# Designing an antibody Fv against a putative transcriptional regulator

The target, a putative transcriptional regulator from Actinomycetes: MGKRRQTGPRITLPTAMVLRLMLDNPAADYYGFALAEASGFPSGTIYPILARLEAAGWLASYWEEGEPAELERPRRRMYKLTGSGALAAREALTTTQRLLGIQPAALPQTGTA

The starting Fv (chains numbered sequentially, with H: for heavy, L: for light and target residues unprefixed): VH: QVQLQESGAELVRPGASVKLSCKASGYTSTIYFMNWVKQRPGQGLEWIGNILTGDGDTNYNQKFKDKATLTVDKSSNTAYIQLSSPTSEDSAVYYCTRLDAGIAYWGQGTTLTVSA VL: DIQLTQSPALMSASPGEKVTMTCSASSSVDNVYWYQQKPRSSPKPWIYLTSKLVSGVPARFSGSGSGTSYSLTISSMEAEDAATYYCQQNTGWTRTFGGGTKLELK

Computed backbone of the complex, before any changes:
């Protein structure tokens, strides 16, 4: 009885924004600076979030494919939702949206992805 | 490039608390989870736990939660494992390891011997 | 915690033989990671994200699997492949290693 199972990562507003952005395209991978730009939070906020999500098993990371000469830049560290992470993130964001009284899922999808 | 430098071998008597260290260099990031792994002679690998170097947040294998205490000193980029009340069962090699873009970097290991 | 069971615990192979070892999880995991360890050495990352070879790992190695069933395959055994191989999972906060498969040269 005694010992509690570890809970998922804390879902702060910046964490919720990162997860929402990634859930728009769960099969895609992202690099940290792109998530910082898209979320509007600084990199110093985003990178600890990515570390926690990876430690919780919600993200996996890997180096971008391709040689630096072909890319004409250094390889980027890429992040992608895991299968279990996508499910857990959807559940966590649903709970957060209900606590905040926001239910955008009923609106039609328009515009760009 | 990332290097993990562990402290030197330790020989302790039963019950004498011990603290092992793992210093990271190569400066790819200062905020990441450092993992600790135990391997007894001729045995497999056991995950002890990990710690986030930024704020000291920890996760423990329940088997080790009353044995091991993980801490960090972020000013020196050094992670520590303290073992309480060591017994001969704690004699093992202790590794620090960090996953970075899917690749695990391992320290060289620290041999702890707890004398009978 | 998710338990990983590696089979067989010990196996032998002659040069040129195909080698397959397995890693079974007690519940579904997203990926498995494989490590090669030789005596008196730290484990070396070998395969990550189930099927991706670490740089420098020979192409005769491959990894596959999903859900609860994963494997490491060597298409043609070489003497240098004799080692102990461990699988690991990263689903959730805890990490789990399998018990290892010791591969010996016959």
């Amino acid at each position: 009885m005694g010992k509690r199972r570890q809970t998922g990562p804390r879902i702060t507003l910046p964490t919720a924004m990162v997860l929402r952005l990634m859930l728009d395209n769960p099969a895609a991978d992202y690099y940290g600076f792109a998530l910082a730009e898209a979320s509007g939070f600084p990199s110093g906020t985003i990178y600890p979030i990515l570390a926690r999500l990876e430690a919780a098993g919600w993200l996996a990371s890997y180096w971008e494919e391709g040689e630096p000469a072909e890319l004409e830049r250094p390889r980027r560290r890429m992040y992608k939702l895991t299968g279990s992470g996508a499910l857990a993130a959807r559940e966590a964001l649903t709970t957060t949206q209900r606590l905040l009284g926001i239910q955008p899922a009923a609106l039609p999808q328009t515009g760009t992805a | 490039q990332v290097q993990l430098q562990e402290s030197g071998a330790e020989l302790v008597r039963p019950g004498a608390s011990v603290k092992l260290s793992c210093k990271a260099s190569g400066y790819t990031s200062t905020i990441y989870f450092m993992n600790w792994v135990k391997q007894r002679p001729g045995q497999g690998l056991e995950w002890i736990g990990n710690i986030l170097t930024g704020d000291g947040d920890t996760n423990y294998n329940q088997k080790f939660k009353d044995k091991a205490t993980l801490t960090v000193d972020k000013s020196s980029n050094t992670a520590y494992i303290q073992l309480s009340s060591p017994t001969s069962e704690d004699s093992a090699v202790y590794y620090c390891t960090r996953l970075d873009a899917g690749i695990a970097y391992w320290g060289q290991g620290t041999t702890l011997t707890v004398s009978a | 915690d998710i338990q990983l069971t590696q089979s067989p615990a010990l196996m032998s192979a002659s040069p040129g033989e195909k080698v397959t070892m397995t890693c079974s999880a007690s519940s579904s995991v997203d990926n498995v990671y494989w490590y090669q360890q030789k005596p008196r050495s730290s484990p070396k990352p070998w395969i990550y994200l189930t099927s991706k070879l670490v740089s420098g790992v020979p192409a005769r190695f491959s990894g596959s699997g999903s859900g609860t069933s994963y494997s490491l395959t060597i298409s043609s055994m070489e003497a240098e492949d004799a080692a102990t191989y461990y699988c690991q999972q990263n689903t959730g906060w805890t990490r789990t290693f399998g018990g290892g498969t010791k591969l010996e040269l016959k």

All structures and outcomes here are computed predictions, and real binding may differ.

## Trial 1: L:Trp93Pro

L:Trp93 lies against target residues Gln6 to Pro9, Ala55 and Ala56, and hydrogen-bonds to the Thr7 backbone. Is it true that proline here weakens predicted binding?

Yes, severely. The model finds no reliable binding position. Proline probably cannot cover this patch as an aromatic ring does, and may distort the loop.

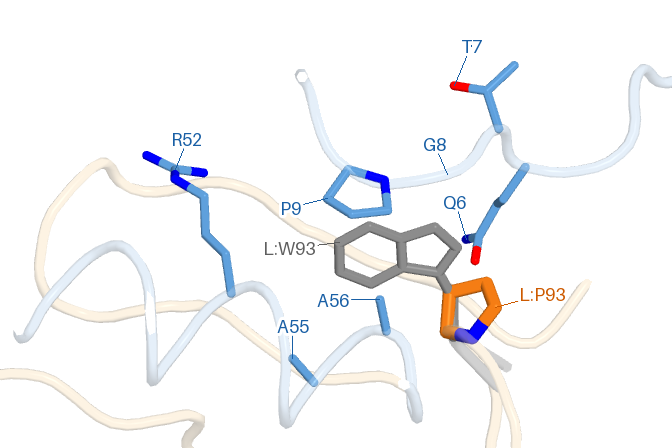
L:Trp93Pro overlaid on the earlier pose, with the old side chain gray, the new one orange and target residues, including Pro9 and Ala55, blue. In every panel, a dashed line is a polar contact in that particular model; some don't hold up in repeat predictions, and the text doesn't count them.

## Trial 2: H:Phe33Ile

H:Phe33, in CDR-H1, rests on the target's helical Ala51, Arg52 and Ala55. Does isoleucine make binding more or less favourable?

More favourable, the model predicts, and this becomes the baseline. H:Ile33 touches Ala51, Glu54 and Ala55. Packing appears elsewhere on Tyr47, Ala55 and Tyr62, although CDR-L3 loses some contact. A smaller side chain may let the helix settle closer.

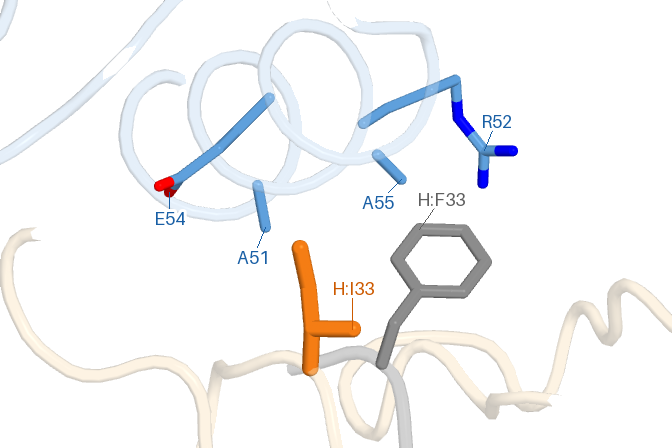
H:Phe33Ile beside target Ala51, Arg52, Glu54 and Ala55.

## Trial 3: H:Asp100Asn

H:Asp100, in CDR-H3, forms a salt bridge with target Arg77. What should we expect from asparagine?

Probably much weaker binding, with no dependable placement. Asparagine keeps the size but removes the charge, suggesting that this baseline relies on the salt bridge.

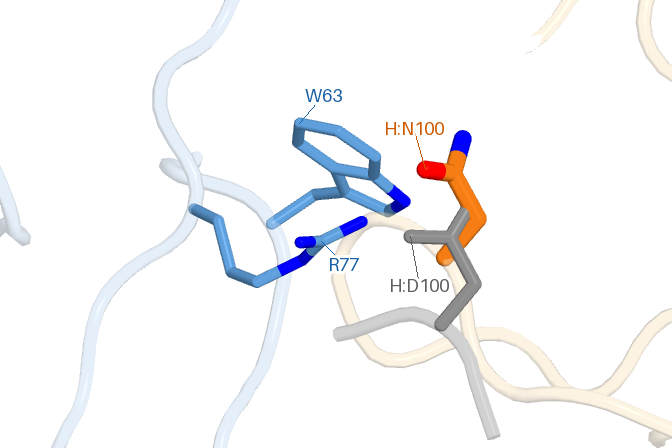
H:Asp100Asn overlaid on the earlier pose, near target Trp63 and Arg77.

## Trial 4: H:Ala101Gly

H:Ala101 sits against target Ser61 and Tyr62. What does glycine do to binding?

It sharply impairs predicted binding, leaving no convincing complex. Losing the methyl group may cost packing or loop rigidity that this particular baseline needs.

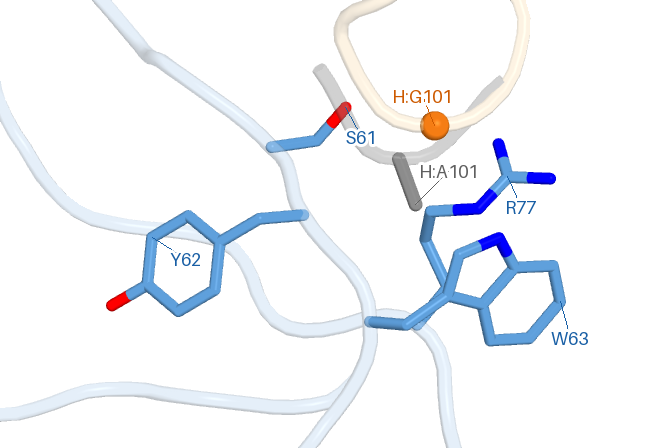
H:Ala101Gly near target Ser61, Tyr62 and Trp63.

## Trial 5: L:Arg95Gln

L:Arg95, in CDR-L3, hydrogen-bonds to the target backbone at Glu54 and Ala55. Where does the glutamine variant stand?

Far behind the baseline in predicted binding. L:Gln95 makes no lasting contact, and packing shifts along the helix. Shorter and neutral, it probably cannot reach the carbonyls that arginine holds.

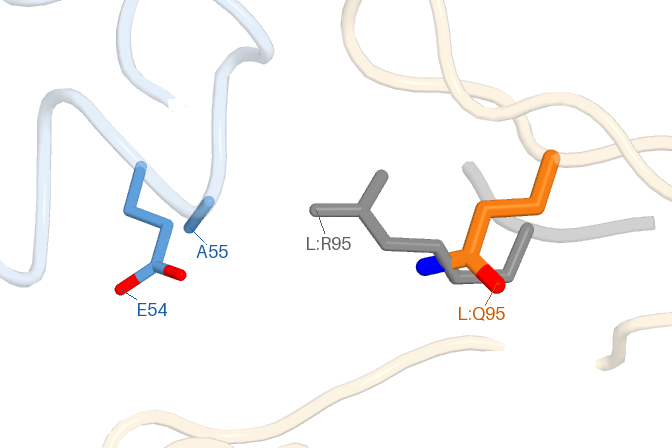
L:Arg95Gln with target Glu54 and Ala55.

## Trial 6: H:Ile33Val/H:Ala101Leu/H:Gly102Ser/L:Gly92Asn

H:Ile33 meets the target helix, H:Ala101 and more faintly H:Gly102 meet Ser61 and Tyr62, and L:Gly92 grazes Ala55 to Gly57. True or false: replacing all four weakens predicted binding?

True, by a wide margin. H:Val33 keeps only Ala51, H:Leu101 presses on Arg77, H:Ser102 contacts Tyr62 and the Trp63 backbone, and L:Asn92 stays peripheral. The H:Asp100 salt bridge disappears, perhaps crowded out by leucine, though no replacement is tested alone.

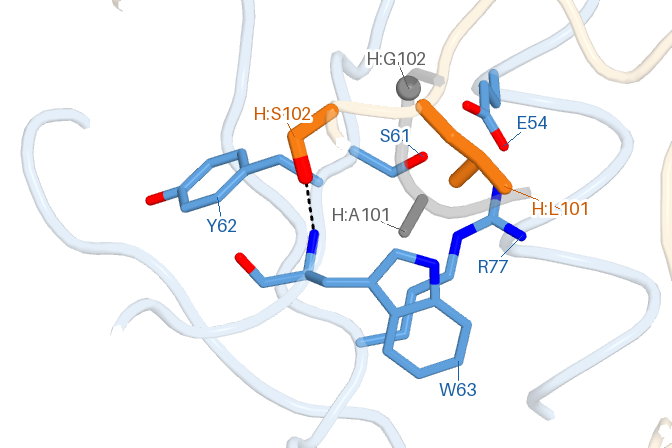
H:Ala101Leu/H:Gly102Ser near target Tyr62, Trp63 and Arg77.

## Trial 7: H:Gly54Tyr

H:Gly54, in CDR-H2, has no stable target contact. How does tyrosine affect the favourability of binding?

It is predicted to stay about the same, so the baseline stands. H:Tyr54 reaches Pro48 and L:Trp93 regains Gly8, but lost packing on Ala51, Ala55 and Tyr62 may offset these gains.

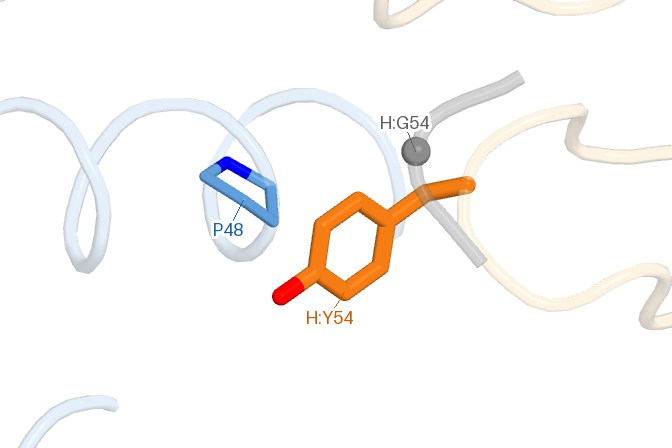
H:Gly54Tyr beside target Pro48.

## Trial 8: H:Ile31Val/H:Ile33Tyr/H:Asp100Val/H:Gly102Leu

H:Ile31 covers target Tyr47 and Pro48, H:Ile33 lies further along the helix, H:Asp100 pairs with Arg77, and H:Gly102 skims Ser61 and Tyr62. What outcome is likely when all are replaced?

Greatly diminished binding is expected, and no trustworthy pose emerges. Lost charge and added bulk are both plausible causes.

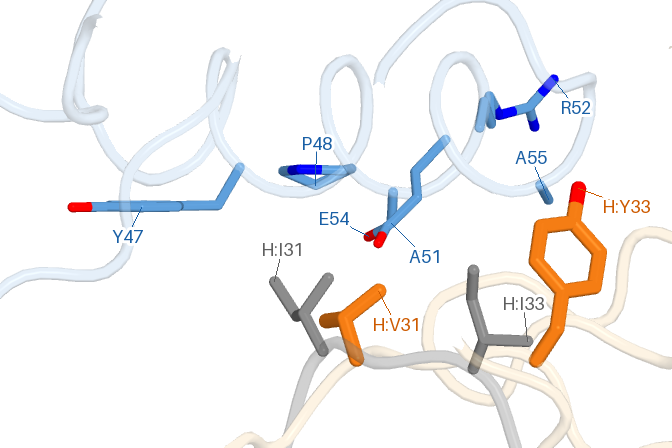
H:Ile31Val/H:Ile33Tyr with target Tyr47, Pro48, Ala51 and Ala55.

## Trial 9: H:Leu52Arg/H:Asp100Glu/H:Tyr105Gln/L:Arg95Lys

H:Leu52 touches target Arg52 and Ala55, H:Asp100 pairs with Arg77, H:Tyr105 brushes Trp63, and L:Arg95 holds the helix backbone. What do these replacements do?

They badly impair modelled binding, leaving the placement uncertain. H:Arg52 may repel target Arg52, and even charge-preserving replacements alter reach.

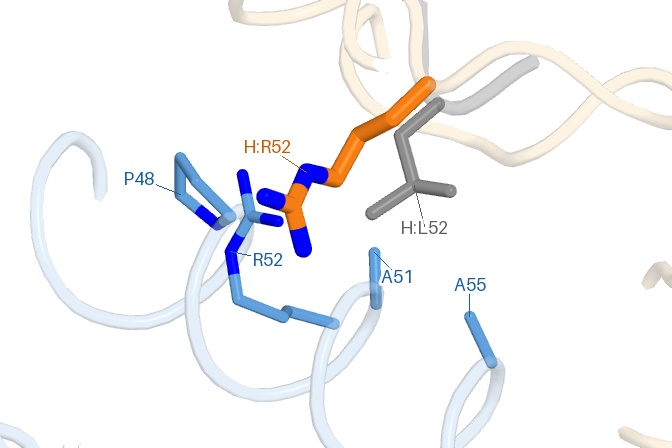
H:Leu52Arg overlaid on the earlier pose, near target Arg52 and Ala55.

## Trial 10: H:Tyr27Ser/H:Asn59Tyr/H:Ala101Ser/L:Gly92Lys

H:Tyr27 has no regular target partner, H:Asn59 hydrogen-bonds to Arg5, H:Ala101 meets Ser61 and Tyr62, and L:Gly92 grazes Ala55 to Gly57. Is this variant ahead, behind or level?

Far behind in predicted binding, with no settled pose. Disrupting the Arg5 bond might contribute, but the contacts cannot single out a cause.

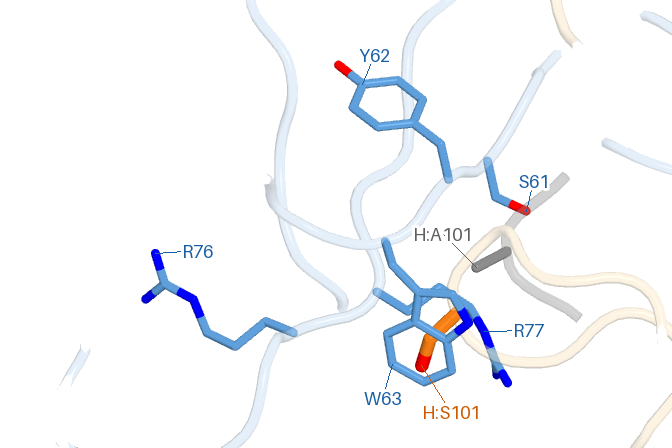
H:Ala101Ser overlaid on the earlier pose, near target Ser61 and Tyr62.

## Trial 11: H:Ile31Glu/H:Ile33Tyr/L:Leu49Met/L:Trp93Tyr

Both isoleucines rest on the target helix, L:Leu49 on Tyr62, and L:Trp93 on Arg5, Pro9, Ala55 and Ala56. Is it true that this variant falls short of the baseline?

Yes, predicted binding is far weaker, and no credible complex forms. Charge at H:31 or bulk at H:33 may suit the helix poorly, though neither is isolated.

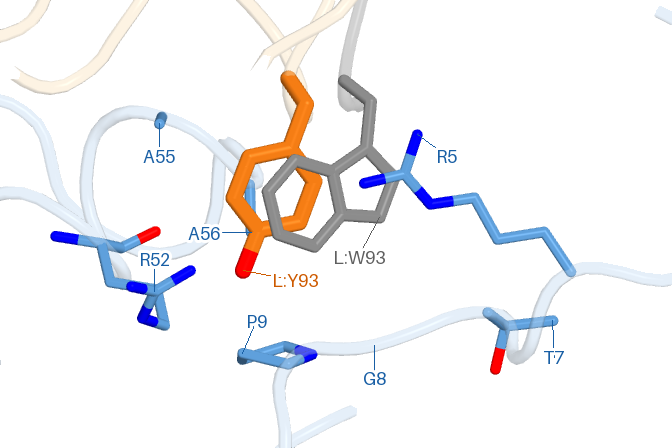
L:Trp93Tyr overlaid on the earlier pose, near target Arg5, Pro9 and Ala56.

## Trial 12: H:Ile31Val/H:Gly54Tyr/L:Asn31Tyr/L:Trp93Tyr

H:Ile31 covers target Tyr47 and Pro48, and L:Trp93 covers Arg5, Pro9, Ala55 and Ala56, while H:Gly54 and L:Asn31 lack steady partners. What happens to the favourability of binding?

It rises in the prediction, and all four replacements enter the baseline. H:Val31 keeps its partners, H:Tyr54 reaches Pro48, L:Tyr31 reaches Ala60, and L:Tyr93 touches Arg5, Gly8, Ala55 and Ala56. H:Tyr105 gains a hydrogen bond to Trp63, while H:Ile33 loses Ala51 and H:Asp57 loses its bridge to Arg52. Broader aromatic coverage may explain the gain, but the credit belongs to the set.

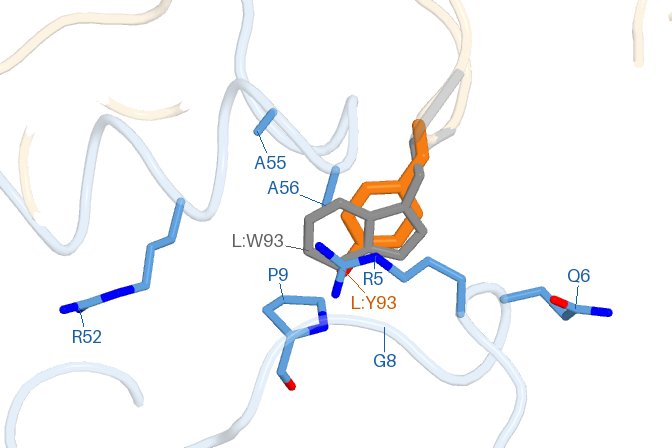
L:Trp93Tyr with target Arg5, Gly8, Ala55 and Ala56.

## Trial 13: H:Asp57Pro/H:Asp100Gly/L:Lys52Phe/L:Thr91Glu

H:Asp57 now pairs with target Arg5, and H:Asp100 leans on Glu54. L:Lys52 pairs with Glu65, and L:Thr91 brushes Ser84. What should we expect from replacing them?

Probably far poorer binding, with no reliable pose. Removing the charged partners of Arg5 and Glu65 could be responsible, as could altered loop shapes.

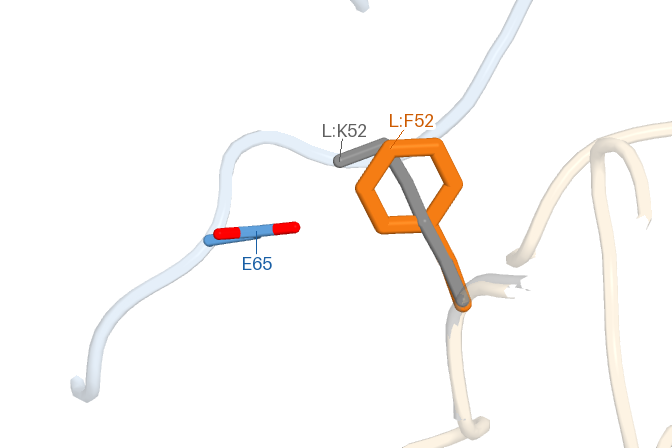
L:Lys52Phe overlaid on the earlier pose, near target Glu65.

## Trial 14: H:Thr58Arg/H:Ile103Gln/L:Tyr48Val/L:Gly92Ala

The backbones of H:Thr58 and L:Gly92 hydrogen-bond to target Arg5 and Gly57 respectively. H:Ile103 skims Trp63, and framework L:Tyr48 lies against Tyr62. How does binding respond to this set?

It is predicted to suffer greatly, and the pose is unresolved. Lost aromatic packing or strain at the former glycine may contribute.

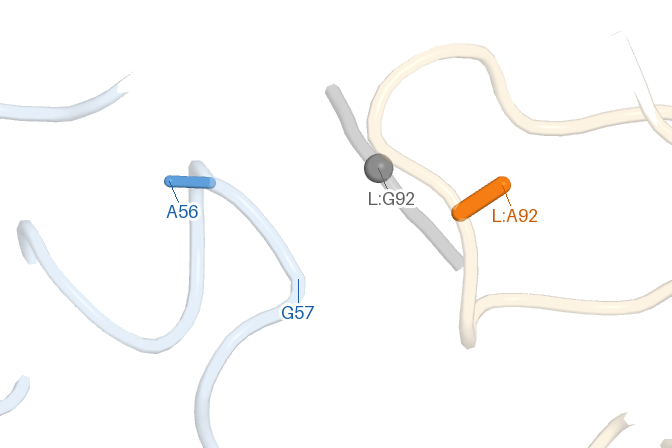
L:Gly92Ala beside target Ala56 and Gly57.

## Trial 15: H:Ala101Gly

H:Ala101 now only grazes target Glu54, Ser61 to Trp63, and Arg77. Where does glycine leave the design this time?

About level in predicted binding, so alanine stays. H:Gly101 makes only faint contact. H:Asp100 takes over hydrogen bonding to Trp63 from H:Tyr105, and L:Tyr93 loses Arg5. Unlike in trial 4, the methyl group has little packing to lose, which may make it dispensable.

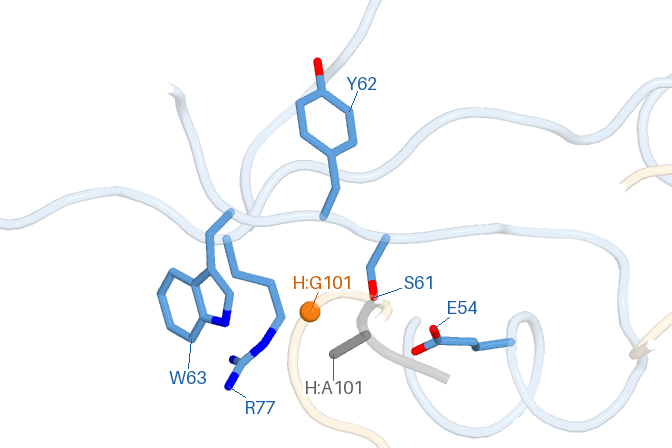
H:Ala101Gly near target Ser61, Tyr62, Trp63 and Arg77.

## Trial 16: H:Leu52Val/H:Tyr54Arg/L:Tyr48Leu/L:Tyr93Asn

H:Leu52 touches target Arg52 and Ala55, H:Tyr54 touches Pro48, L:Tyr48 touches Tyr62, and L:Tyr93 spans Arg5, Gly8, Ala55 and Ala56. True or false: these replacements weaken predicted binding?

True, and markedly, with no clear binding position. Removing three aromatic rings together probably strips away too much packing surface.

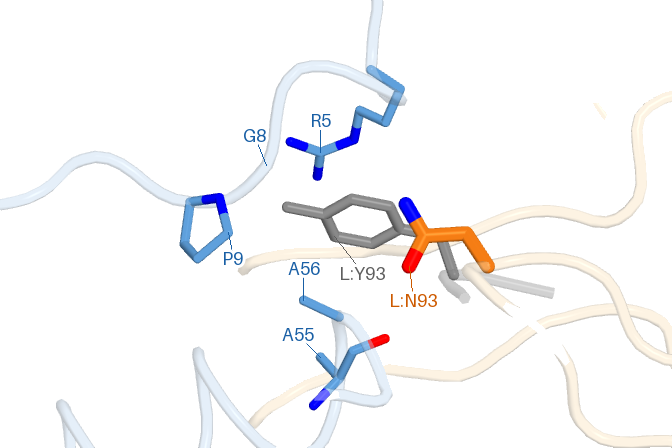
L:Tyr93Asn overlaid on the earlier pose, near target Arg5, Gly8 and Ala56.

## What this target wants

The best design comes from trial 12, carries H:Ile31Val/H:Phe33Ile/H:Gly54Tyr/L:Asn31Tyr/L:Trp93Tyr, and is predicted to bind far better than the start.

Its sequence: VH: QVQLQESGAELVRPGASVKLSCKASGYTSTVYIMNWVKQRPGQGLEWIGNILTYDGDTNYNQKFKDKATLTVDKSSNTAYIQLSSPTSEDSAVYYCTRLDAGIAYWGQGTTLTVSA VL: DIQLTQSPALMSASPGEKVTMTCSASSSVDYVYWYQQKPRSSPKPWIYLTSKLVSGVPARFSGSGSGTSYSLTISSMEAEDAATYYCQQNTGYTRTFGGGTKLELK

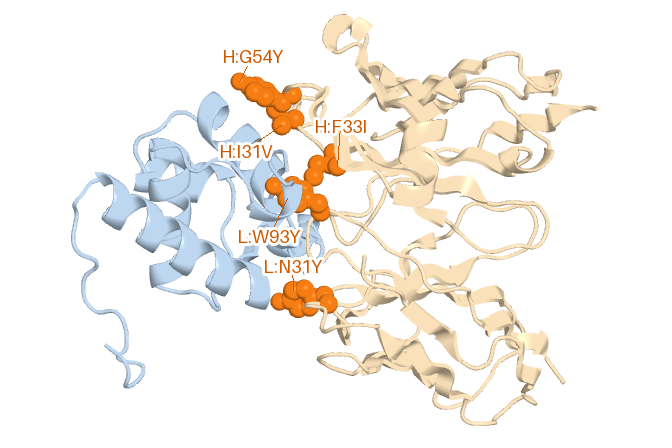
The final complex, with the target pale blue, the binder pale orange and side chains that differ from the start as orange spheres.

Along the target helix from Tyr47 to Ala56, the predictions favour aliphatic side chains at H:31, H:33 and H:52, most clearly isoleucine over phenylalanine at H:33, with L:Arg95 holding the backbone. They also favour an aromatic ring at L:93 and, as part of a combination, tyrosines at H:54 and L:31.

The best model retains L:Tyr48 and L:Leu49 against Tyr62, and hydrogen bonds from L:Asp30 to Thr82 and Ser84. Its salt bridges join H:Asp55 to Arg52, H:Asp57 to Arg5 and L:Lys52 to Glu65. Aspartate is favoured at H:100, where every variant replacing it fares much worse, although its partner changes between baselines.

The predictions argue against proline at L:93, glutamine at L:95 and, less directly, larger residues at L:92 or stripping several rings or charges at once. Glycine at H:101 is costly in one baseline and tolerated in another, so each replacement needs judging in the design that carries it.